The binder covers a face of its target built mostly from β-strands, where small and nonpolar side chains lie among charged ones, with loops alongside. The target is a DUF4873 domain-containing protein from Yinghuangia seranimata, possibly just one domain of it, and the binder is a nanobody, numbered sequentially along its chain. All structures and binding changes here are computational predictions, not observations.

Target sequence: MENYAGTATILAGGTSYPCTAELVAAEFGAGGTAEWGGRLSVEDPDTAWAVTDAADPHVRLDGGEGPFTVAEVEGDTVLRIVGAGPVPWRT

Starting binder: QVQLVESGGGLVQVGGSLRLSCVVSGSVSSLFFMGWYRQAPGKRREMVADIFGEDFKDYAGSVKGRFTISRDNAKKTSYLQMNNVKPEDTGVYYCRLLSRNDYWGQGTQVTVSS

Predicted structure:
């Protein structure tokens, strides 16, 4: 299992938000396509809601950027996410 | 038409164990995220456990050390092992699969009695 842990940036609604990422990647789809997801921790609840409301949020990491869906908001400030497309820290 | 079917619920004594299963039928794009949620009478549905991939697991604080989530990809099944159950674990337990779509099961009742 491949992991990413570190600082990151959420791009949502034309605004950038600092966050901390704890993400994992694994092969789970048909044909062995890698999937990714995990936690994005933001600074405050207003940021979490803004990201949840955004139409096409992306997370930018050291190795790249990828879109995601918010699965759950834990507490007020932790977004549990499922990513789409290629694993962003492998590019 | 994707369906999630929970099973294994029922009556269990305080301190006992119970294993819940959730079988996914139909075609899905991914089994990457599966979760278990519960709802007690008069309360909101709450997260109990979820799993990303095979081994990235998270738990609600109230169940850490007592419950274990796992999965069997060949059977398209998620499991929730409930050990040392308490009265507050009583409720309807729901399975969730988040892929391209957000799928929920119908629920299975767990009742903890003394």

At the outset, the binder's CDR1 loop lies over target F28 and E35 to G37, and reaches A71 and V82. CDR2 covers target V24, G37 and G38, and its D50 and D58 form salt bridges with target R80. CDR3 also meets target A71 and V82. Each candidate is compared with its parent, the best design up to that point.

Carrying F52Y in CDR2, the binder is predicted to attach far less firmly. Its F52 rests against target G37, G38 and R80, whereas the tyrosine variant cannot be placed reliably. Glycines let a ring come close to the backbone, perhaps leaving no room for an added hydroxyl. The parent stays.

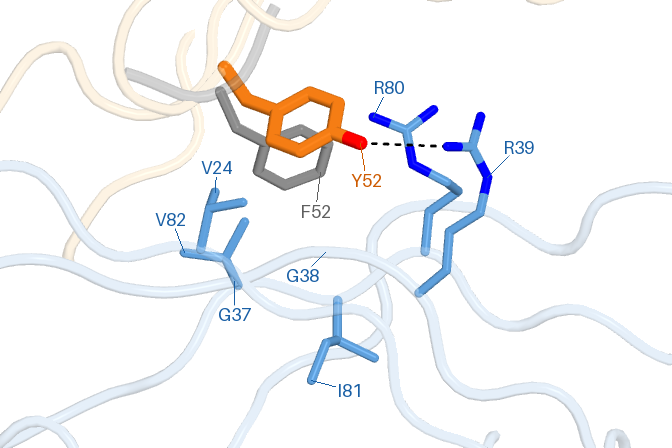
F52Y near target G37, G38 and R80, with the old side chain gray, the new one orange and target residues blue. The close-ups each come from a single predicted structure, whose polar contacts are dashed; only those that persist from model to model count as bonds in the text.

With F52I and K57I together in CDR2, binding is expected to increase. Binder I52 keeps contact with target G38 and R80 but gives up G37, while I57 grazes R80, where the lysine had no lasting partner. Binder F56 gains a backbone hydrogen bond to R80, although D58 loses its salt bridges to target R39 and R80. A smaller residue at 52 and one less positive charge near the arginine could each help, so neither edit takes the credit. This becomes the parent.

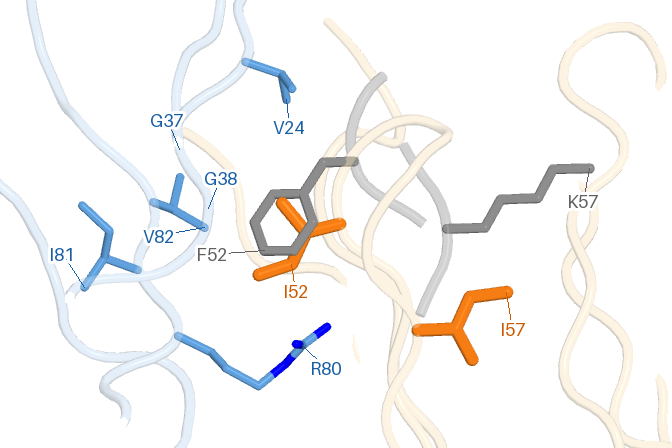
F52I and K57I beside target G37, G38 and R80.

The short version for F56E in CDR2: likely worse binding. The binder's phenylalanine spans target E22, V24, G38 and R39. Glutamate keeps V24 and forms a salt bridge with R39, but the backbone hydrogen bond to target R80 disappears. The new charge pair apparently does not repay the lost nonpolar cover, and the edit is dropped.

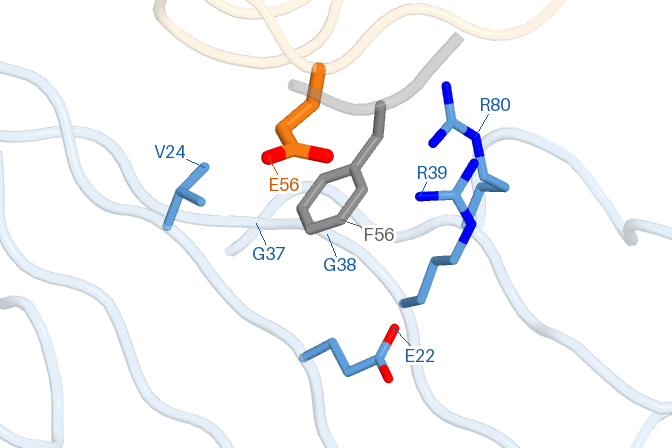
F56E among target E22, V24, G38 and R39.

Carrying I52F in CDR2 and S99N in CDR3, the binder should attach far less firmly, according to the prediction. The restored ring touches target V24, G37, G38 and V82 but leaves R80, and binder N99 brushes target E35 and V82, where serine had no regular contact. Binder F56 loses target E22, G38 and its hydrogen bond to R80. The ring may be displacing its neighbour, though the edits cannot be separated. Neither is kept.

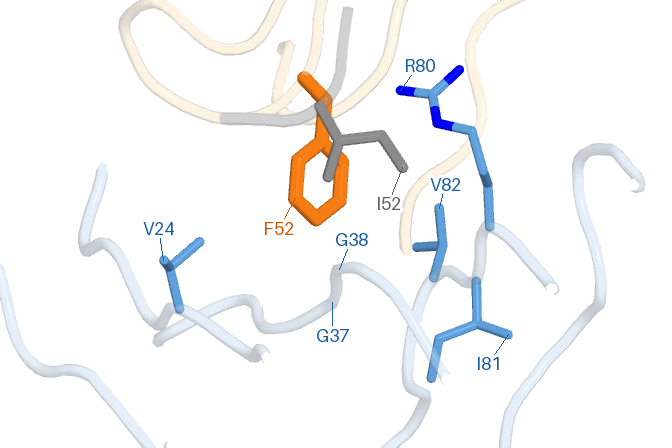
I52F with target V24, G37, G38, R80 and V82.

For F56Y, binding is expected to fall far below the parent's. Tyrosine retains target E22, V24, G38 and the backbone hydrogen bond to R80, losing only R39. The contacts do not explain so large a drop, and the parent stands.

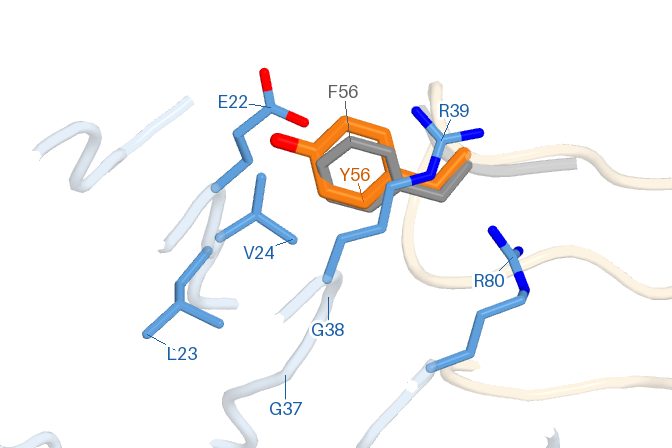
F56Y alongside target E22, V24, G38 and R39.

The short version for F32L in CDR1: likely no change. Leucine keeps target V24, W36 and G37 but lets go of A26, F28 and E35. The binder shifts, so that its S29 hydrogen-bonds to target E35 and its F33 trades target A71 and V82 for R80. The new contacts may offset the lost ones. The parent keeps F32.

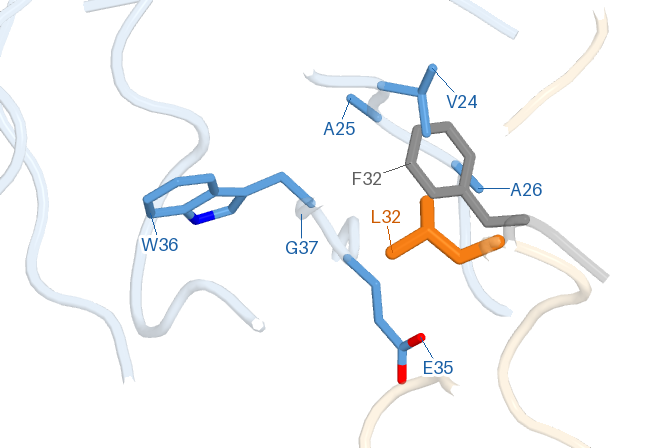
F32L near target V24, E35, W36 and G37, with the old binder laid onto the new pose.

With L98Y in CDR3, the binder is predicted to hold less firmly. Leucine lies against target A71 and V82, while tyrosine keeps V82, leaves A71 and hydrogen-bonds to T69. Binder R96 also loses its salt bridge to target E72, and F56 its bond to R80. This small nonpolar patch seems to suit leucine better, and L98 stays.

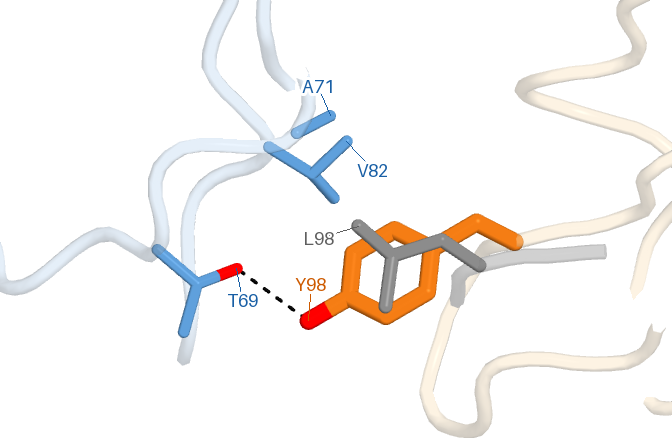
L98Y beside target T69, A71 and V82.

Once F56W is made, binding is expected to decrease. Tryptophan adds target L23 and keeps E22, V24 and R39, but loses G38 and the backbone hydrogen bond to R80. Its bulk may hold the binder's loop away from the strand. The edit is discarded.

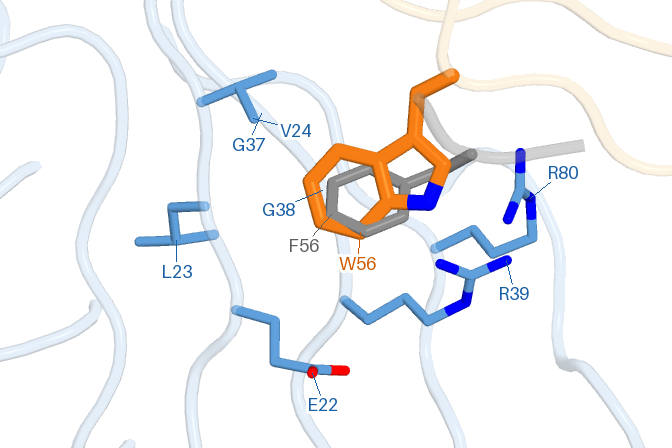
F56W among target E22, L23, V24 and R39.

The short version for E54L in CDR2 with R96T in CDR3: likely much worse binding. In the parent, binder E54 touches target M1, while R96 bonds to the backbone of target A71 and pairs with E72. The variant has no dependable placement. Threonine is probably too short to replace the arginine, but either edit could be responsible, and both are dropped.

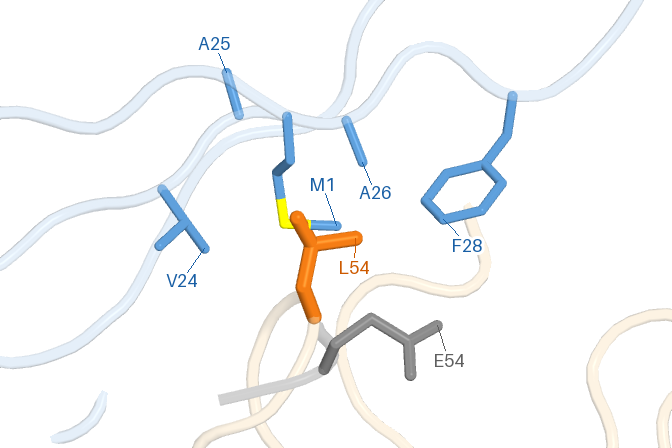
E54L near target M1 and F28, with the variant laid onto the earlier design's pose.

Carrying I51K and F56Y in CDR2, the binder is predicted to attach far less firmly. Binder I51 has no lasting target contact, and the variant yields no trustworthy complex to inspect. F56Y alone already fares badly, so this says little about the lysine. The parent is unchanged.

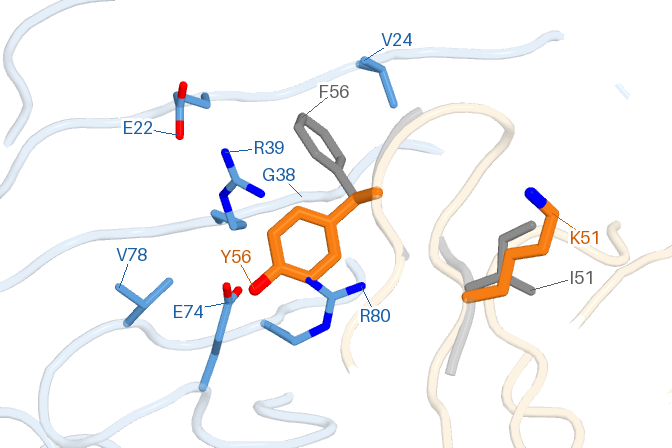
F56Y and I51K near target V24, R39 and R80, with the variant laid onto the earlier design's pose.

With D50W in CDR2, binding is expected to decrease sharply. Tryptophan touches target A71 and R80 but cannot replace the aspartate's salt bridge to R80. Binder I52 loses target G38 and R80, and F32 loses G37, which suggests that the large ring pries the surfaces apart. Binder D58 regains its salt bridges without rescuing the candidate, so D50 stays.

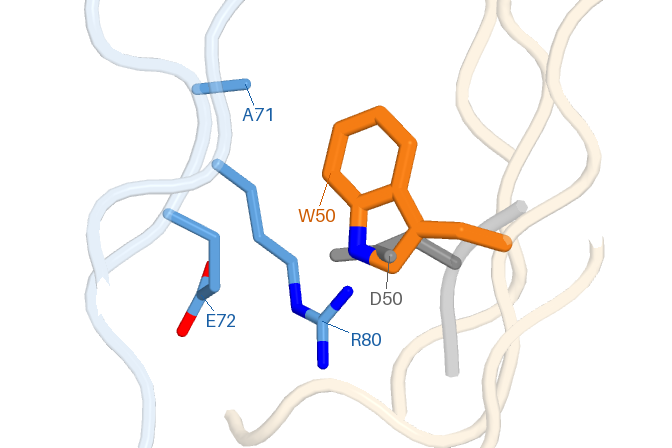
D50W beside target A71, E72 and R80.

The short version for F32Y in CDR1 with D50Y in CDR2: likely far worse binding. The pair adds a hydroxyl to the ring lying over target W36 and G37 and removes the charge facing target R80. With no credible arrangement of the complex, the blame cannot be divided. Neither edit is retained.

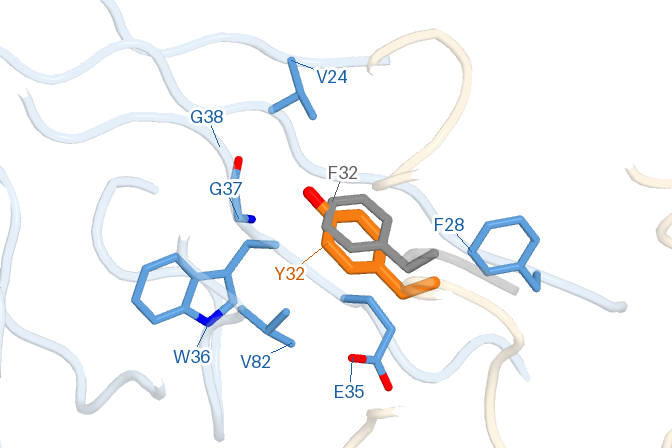
F32Y with target V24, F28, E35, W36 and G37.

Carrying D50E in CDR2 and S99R in CDR3, the binder is predicted to hold far less firmly, and its position on the target is uncertain. Glutamate preserves the charge facing target R80 but reaches further, while arginine adds bulk and charge at a site with no regular contact. Length may matter at binder position 50, though this pair cannot establish it. The parent remains.

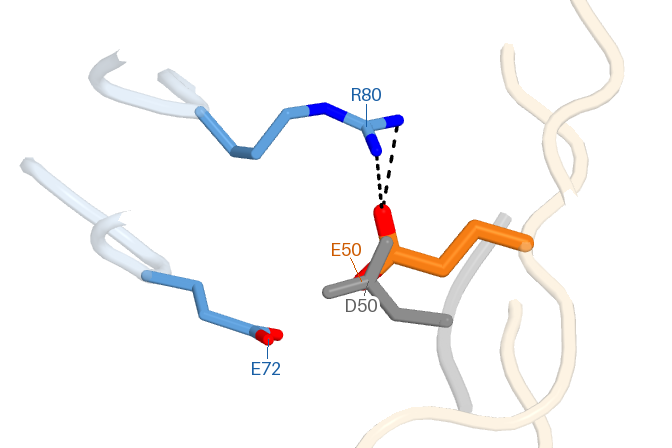
D50E near target E72 and R80.

Once F56L is made in CDR2, binding is expected to increase. Leucine keeps target V24 and the backbone hydrogen bond to R80, while giving up E22, G38 and R39, so a broader footprint is not necessarily a better one. Taken with the glutamate, tyrosine and tryptophan results, this suggests that the site prefers a compact, nonpolar side chain. The candidate becomes the parent.

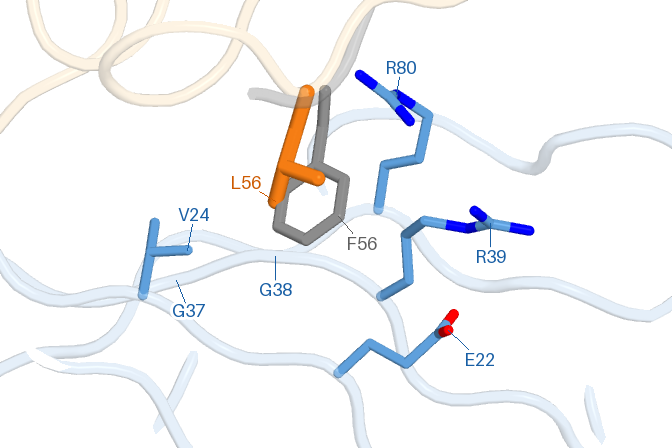
F56L among target E22, V24, G38 and R39.

The short version for F33Y in CDR1: likely better binding. Both rings rest on target A71 and V82, and binder R96 loses its salt bridge to target E72. No new hydrogen bond appears, so the contacts leave the gain unexplained. Y33 is carried forward into the new parent.

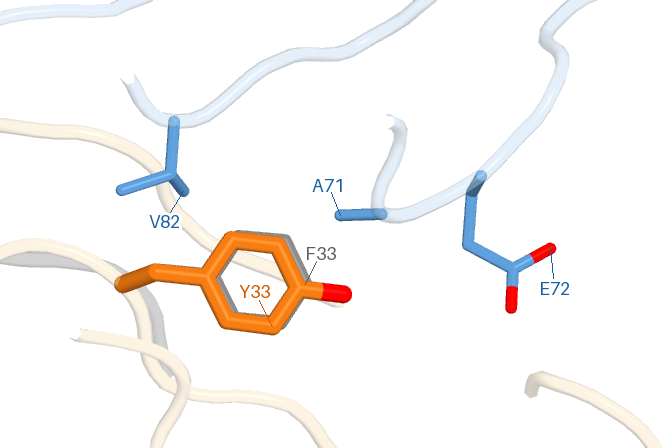
F33Y beside target A71, E72 and V82.

Carrying I57T in CDR2, the binder is predicted to attach about as firmly as before. Either side chain only skims target R80, and binder L56 trades target V24 for G38 and R39. Such a marginal position seems to tolerate some polarity. The parent keeps I57.

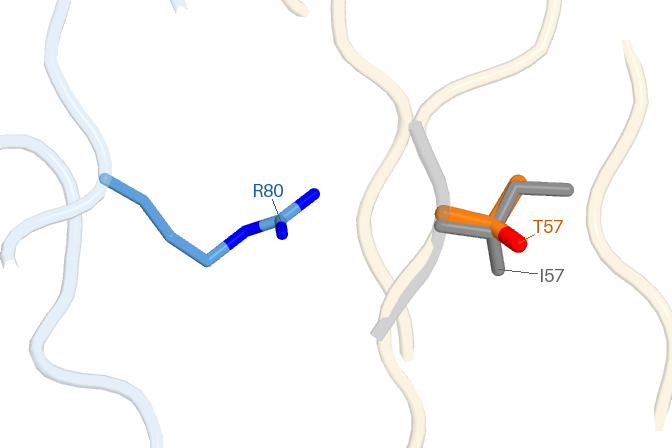
I57T next to target R80.

The best design overall combines F33Y, F52I, F56L and K57I. It is predicted to bind far better than the starting binder, with a confidently modelled interface.

Final binder: QVQLVESGGGLVQVGGSLRLSCVVSGSVSSLFYMGWYRQAPGKRREMVADIIGEDLIDYAGSVKGRFTISRDNAKKTSYLQMNNVKPEDTGVYYCRLLSRNDYWGQGTQVTVSS

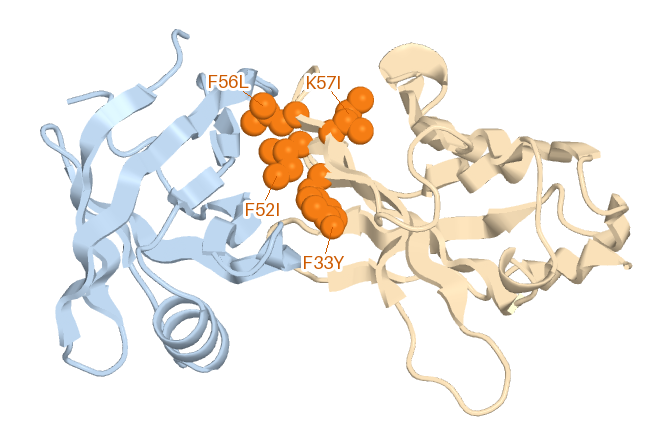
The whole final complex, with the target pale blue, the binder pale orange and side chains that differ from the start as orange spheres.

For this target, the predictions favor close nonpolar cover of the strands, supported by a few polar anchors. Binder F32 covers target V24, A26 and E35 to G37, though leucine does about as well. Target A71 and V82 are best served by tyrosine at binder position 33 and leucine at 98. Over target V24 and G38, the favored side chains are aliphatic: leucine at binder position 56 and, on less direct evidence, isoleucine at 52.

Target R80 is the main polar anchor, pairing with binder D50 and hydrogen-bonding to the binder's backbone at 56. Every candidate that replaces D50 fares far worse, although only D50W is tested alone. Binder R96 bonds to the backbone of target A71, binder Y37 to target E72, and binder S29 and S30 to target E35, but no single edit tests these links.

The predictions argue against tyrosine at binder positions 52, 56 and 98, tryptophan at 50 and 56, and glutamate at 56. They also caution against chasing a new salt bridge or hydrogen bond at the expense of a good existing fit.